Biochemist: The target is an FCP1 homology domain-containing protein from Bacillales: MKLIFLDIDGVLVTSNSLIPSDKYFGHTFDPNCVRKFIEILTATKAKIVISSSWREGRTLTQLQSIFRANGLEDCVIGVTPSFNDETIRGIEIQTYLDAFDDLEGFVIIDDEEEMGELEPFLVVTDFRTGITESVKDDVINRLMMNKQ

The starting binder is an antibody Fv: VH: DVQLQESGPSLVKPSQTLSLTCSVTGDSITRSDWSWIRKFPGNRLEYMGYVSYSGIASYNPSLKSRISITRDTSKNQYYLDLNSVTTEDTATYYCANKGLRYWGQGTLVTVSA VL: DIVLTQSPATLSVTPGNSVSLSCRASQSIENLLHWYQQKSHESPRLLIKFAYIQNSGIPSRFSGSGSGTDFTLSINSVETEDFGMYFCQQIYSINPTFGGGTKLEIK

Where do they meet?

Structural biologist: The heavy chain faces the target's acidic Asp98, Asp101 and Glu117, while the light chain covers Val79, Pro81, Phe83, Tyr96, Ala99 and Phe100. Binder residues carry H: or L:, target residues have no prefix, and numbering is sequential along each chain. All structures and outcomes here are computed, not measured. Each variant is built on, and compared with, the best design so far, the template.

Biochemist: Do L:p.Ile29Val and L:p.Tyr92Asn impair binding?

Structural biologist: No, predicted binding improves, and both enter the template. L:Tyr92 only grazes Pro81 and Phe83, whereas the shorter asparagine hydrogen-bonds to the Ser82 backbone. That may explain the gain, since neither residue at L:29 makes steady contact, but the replacements aren't separated.

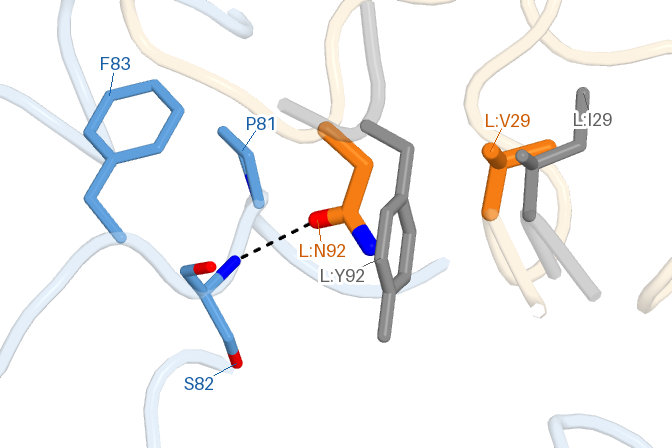
L:p.Tyr92Asn and L:p.Ile29Val with Pro81, Ser82 and Phe83, showing old side chains in gray, new ones in orange and target residues in blue. The close-ups each come from a single predicted structure, whose polar contacts are dashed; some don't hold up in repeat predictions, and the text doesn't count them.

Biochemist: After H:p.Lys98His and L:p.Ile91Gly, how well does it bind?

Structural biologist: Far less well, the prediction says, with no reliable pose. In the template, which stays, H:Lys98 forms a salt bridge with Asp98 and L:Ile91 rests against Thr95. Histidine is mostly uncharged and glycine has no side chain, so either could be responsible.

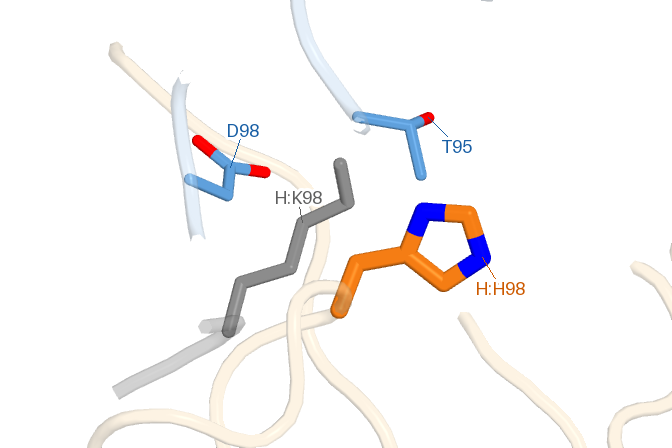
H:p.Lys98His with Thr95 and Asp98.

Biochemist: Is the variant with H:p.Arg101Phe and L:p.Glu30Asp an upgrade or a downgrade?

Structural biologist: Neither; a predicted sideways move, so it isn't kept. Phenylalanine still lies against Ala99, Phe100 and Asp101, but gives up arginine's backbone hydrogen bonds and its salt bridge to Asp101, which suggests they are dispensable. Either acid at L:30 touches Val79.

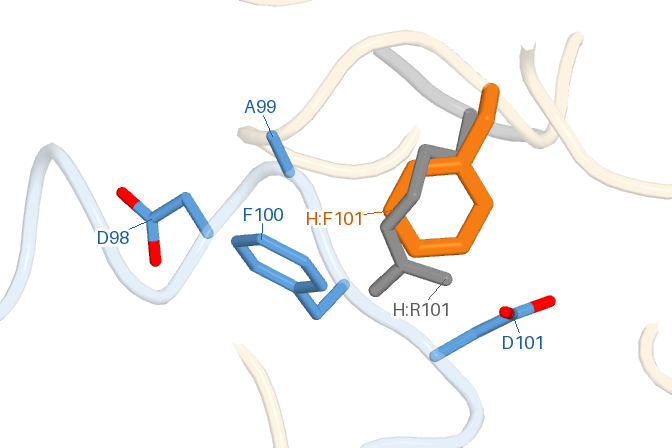
H:p.Arg101Phe with Asp98, Ala99, Phe100 and Asp101.

Biochemist: Tell me whether H:p.Arg101Asn with L:p.Ile94Gln leaves binding better or worse.

Structural biologist: Better, as modelled, and both are carried forward. Asparagine trades arginine's broad contacts for a hydrogen bond to the Ala99 backbone, and L:Gln94 sits against Phe83 as isoleucine does. The contacts don't readily explain the gain.

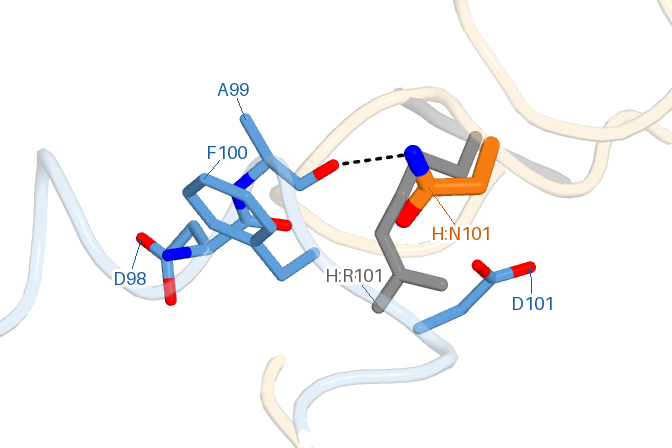
H:p.Arg101Asn with Asp98, Ala99, Phe100 and Asp101.

Biochemist: Does binding rise after H:p.Tyr102Lys and L:p.Ile53Leu?

Structural biologist: No, predicted binding stays flat, and the template stands. Tyrosine's hydrogen bond and packing with Asp101 give way to a salt bridge, apparently an even exchange. Both residues at L:53 merely brush the target.

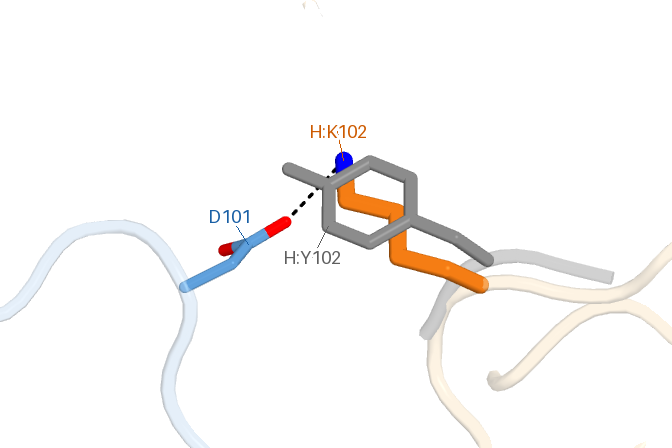
H:p.Tyr102Lys with Asp101.

Biochemist: Will the target be bound less tightly after H:p.Asn101Ala?

Structural biologist: Yes, less tightly in the prediction, so asparagine stays. Alanine can't make the side-chain bond to Ala99 and hardly reaches the target. H:Tyr102 also loses its hydrogen bond to Asp101, so asparagine may help position its neighbour.

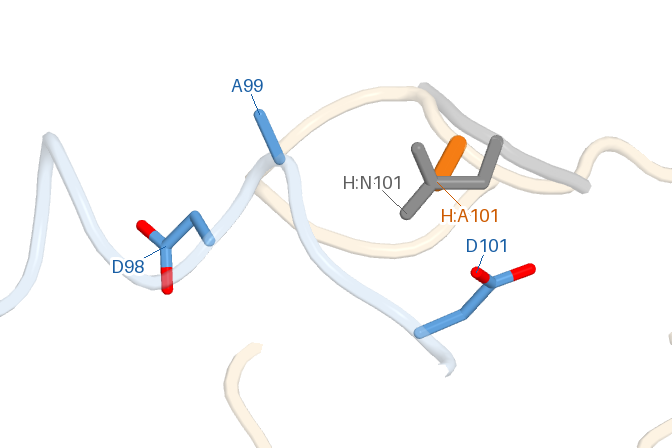
H:p.Asn101Ala with Asp98, Ala99 and Asp101.

Biochemist: Do H:p.Asn101Asp and L:p.Ile53Leu impair binding?

Structural biologist: Yes, predicted binding is severely impaired, and both are dropped. Aspartate loses the Ala99 bond and puts negative charge beside the target's Asp101. L:Leu53 now meets Phe100 and L:Gln94 bonds to Asn84, without compensating. Since leucine appears tolerated in the earlier pairing, repulsion is the likely cause.

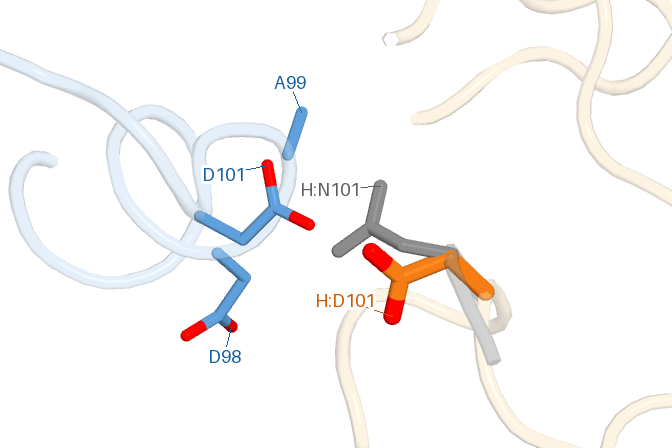
H:p.Asn101Asp with Asp98, Ala99 and Asp101.

Biochemist: How well does it bind with H:p.Tyr53Asn and L:p.Phe50Trp?

Structural biologist: Probably far less well; no trustworthy pose emerges, and neither is kept. In the template, H:Tyr53 hydrogen-bonds to Glu117 and L:Phe50 nestles against Tyr96, Ala99 and Phe100. Asparagine may be too short, or tryptophan too bulky.

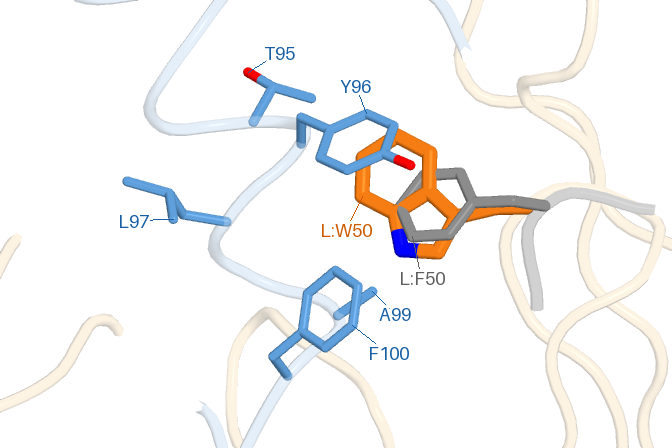
L:p.Phe50Trp laid onto the template's pose, with Thr95, Tyr96, Leu97, Ala99 and Phe100.

Biochemist: Are L:p.Phe50Met and L:p.Ser56Ile an upgrade or a downgrade?

Structural biologist: Neither; computed binding is level, so the template is unchanged. Flexible, hydrophobic methionine keeps Tyr96 and Phe100 but loses Ala99, while L:Ile53 gains contact with Phe100. L:Ile56 leans on Asp102, which serine only skims here. A ring at L:50 seems optional.

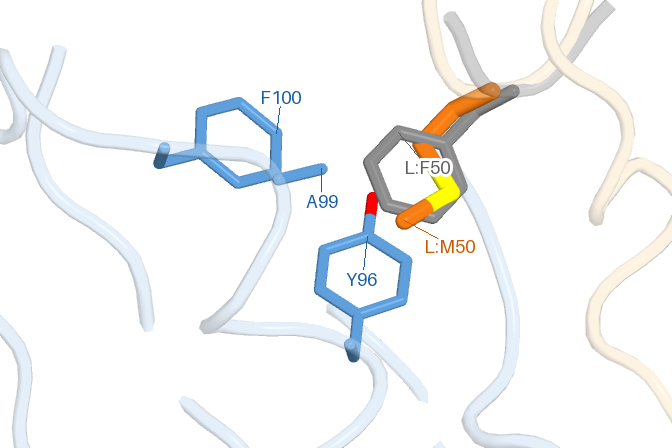
L:p.Phe50Met with Tyr96, Ala99 and Phe100.

Biochemist: Tell me whether L:p.Glu30Gln leaves binding better or worse.

Structural biologist: Better, by prediction, and it joins the template. Glutamine keeps the Val79 contact and adds hydrogen bonds to the backbone of Arg55 and Arg58. Its amide can donate to carbonyls, which charged glutamate and aspartate cannot, and that probably accounts for the gain. L:Gln94 also picks up a bond to Thr87.

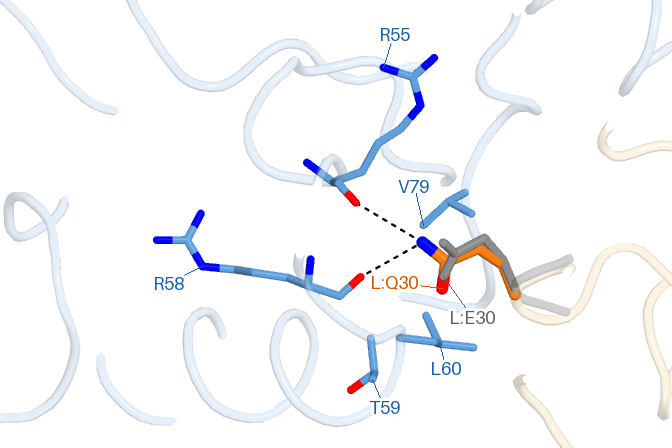
L:p.Glu30Gln with Arg55, Arg58, Thr59, Leu60 and Val79.

Biochemist: Does binding rise after L:p.Ile53Tyr and L:p.Asn92Trp?

Structural biologist: No, predicted binding falls sharply, and both are discarded. Tyrosine, like isoleucine, scarcely touches Ile77. Tryptophan lies on Pro81 and Ser82, bonding to Ser82 through its own backbone. Elsewhere, L:Tyr52 loses its hydrogen bond to the Ile77 backbone and L:Gln94 its bond to Thr87, so the added bulk may shift the light chain.

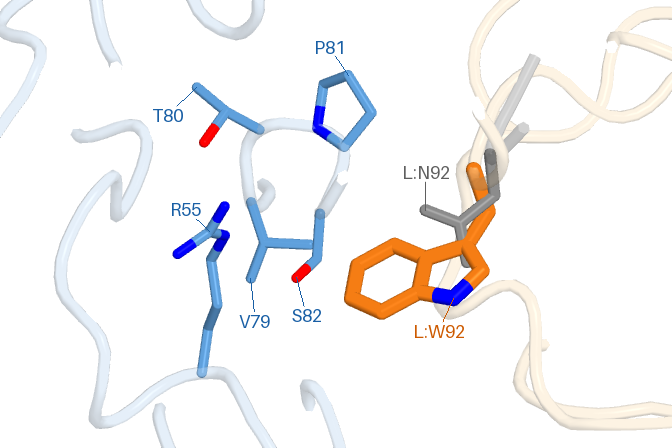
L:p.Asn92Trp with Arg55, Val79, Thr80, Pro81 and Ser82.

Biochemist: Will the target be held less tightly after L:p.Lys49His and L:p.Ser56Arg?

Structural biologist: Yes, the modelled binding is weaker, so the template stays. Histidine preserves this framework lysine's packing on Ala99 and Phe100 and its bond to the Ala99 backbone. Arginine touches Asp102 without a salt bridge, losing the hydrogen bond serine makes in this template. That loss or the missing lysine charge could matter.

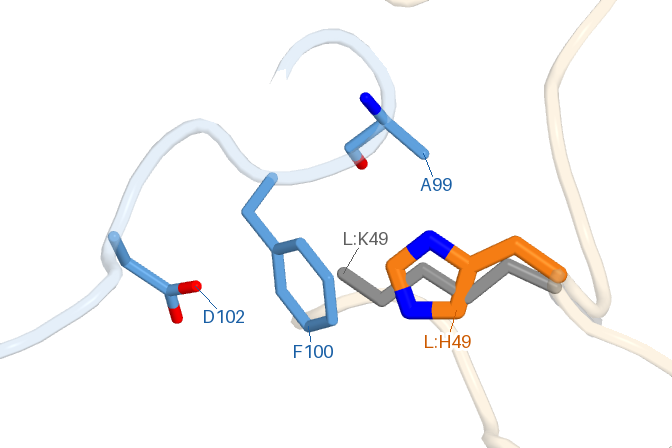
L:p.Lys49His with Ala99, Phe100 and Asp102.

Biochemist: Do L:p.His34Trp and L:p.Phe50Trp impair binding?

Structural biologist: Yes, heavily in the prediction, which finds no dependable pose, so neither is retained. L:His34 only brushes Ala99, and L:Phe50 already covers the hydrophobic patch. Both variants with L:Trp50 lose their pose, suggesting crowding, though each carries another replacement.

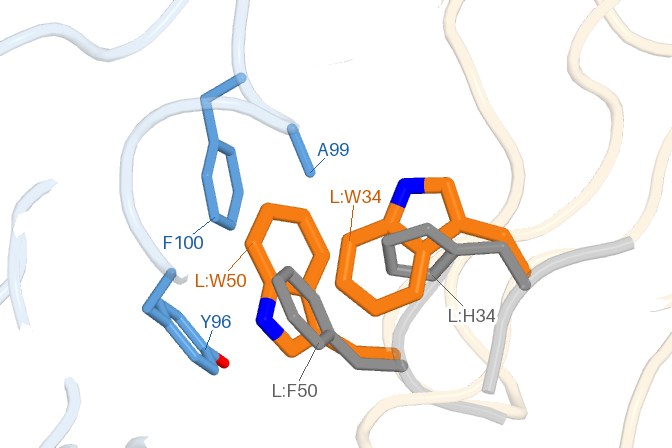
L:p.Phe50Trp and L:p.His34Trp laid onto the template's pose, with Tyr96, Ala99 and Phe100.

Biochemist: After H:p.Tyr53Arg, how well does it bind?

Structural biologist: Probably about as well as before, so tyrosine remains. Arginine gives up the bond and packing with Glu117 and just grazes the target's Gln94 and Asp98, while H:Lys98 gains a bond to Thr95. The Glu117 contact therefore looks expendable, which casts more suspicion on L:Trp50 in its pairing with H:Asn53.

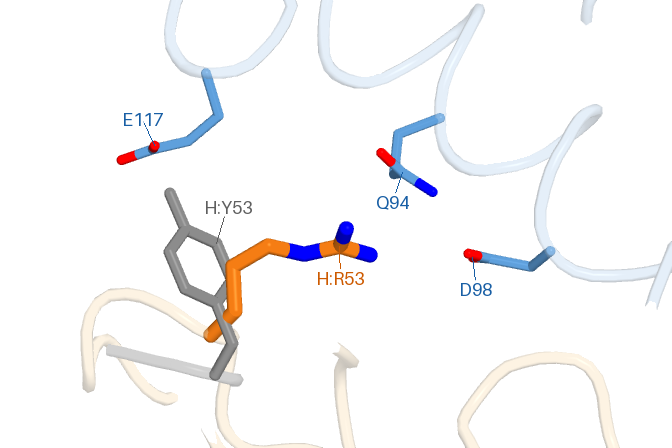
H:p.Tyr53Arg with the target's Gln94, Asp98 and Glu117.

Biochemist: Is the variant with H:p.Lys98His and L:p.Tyr52Ser an upgrade or a downgrade?

Structural biologist: A predicted downgrade, and it isn't kept. Histidine touches Thr95 and hydrogen-bonds to Asp98, but the salt bridge goes. L:Ser52 loses tyrosine's bond to the Ile77 backbone. H:Ser52, H:Tyr53 and H:Ser54 form a rearranged set of bonds to Glu117, evidently not enough to offset those losses.

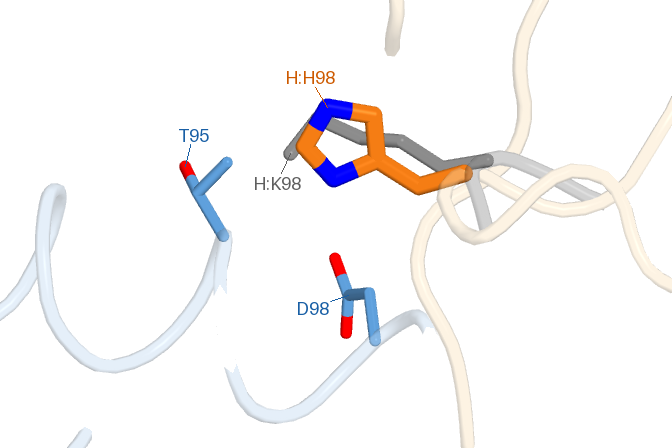
H:p.Lys98His with Thr95 and Asp98.

Biochemist: Which design comes out best?

Structural biologist: The one carrying H:p.Arg101Asn, L:p.Ile29Val, L:p.Glu30Gln, L:p.Tyr92Asn and L:p.Ile94Gln. It is predicted to bind far better than the start, with a confidently modelled interface.

Its sequence is: VH: DVQLQESGPSLVKPSQTLSLTCSVTGDSITRSDWSWIRKFPGNRLEYMGYVSYSGIASYNPSLKSRISITRDTSKNQYYLDLNSVTTEDTATYYCANKGLNYWGQGTLVTVSA VL: DIVLTQSPATLSVTPGNSVSLSCRASQSVQNLLHWYQQKSHESPRLLIKFAYIQNSGIPSRFSGSGSGTDFTLSINSVETEDFGMYFCQQINSQNPTFGGGTKLEIK

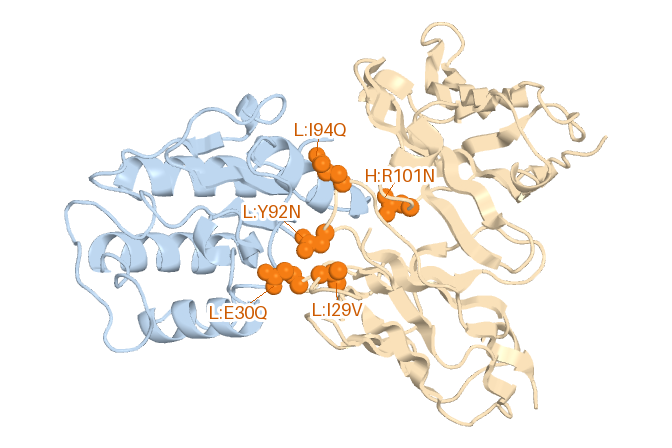
The whole final complex, with the target pale blue, the binder pale orange and side chains that differ from the start as orange spheres.

Biochemist: So what does this target want?

Structural biologist: The predictions favor neutral amides that reach its exposed backbone: glutamine at L:30 for Arg55 and Arg58, asparagine at H:101 for Ala99 and, less certainly, asparagine at L:92 for Ser82. They also favor a medium-sized hydrophobic residue at L:50, against Tyr96 and Phe100, and a hydrogen-bond donor or positive charge at H:102, facing Asp101.

Keeping H:Lys98 opposite Asp98 looks prudent, as does keeping L:Lys49 and L:Tyr52, though none is changed alone. The modelled results argue against alanine or negative charge at H:101, and against tryptophan at L:50 or L:92, with the caution that only the alanine is tested by itself.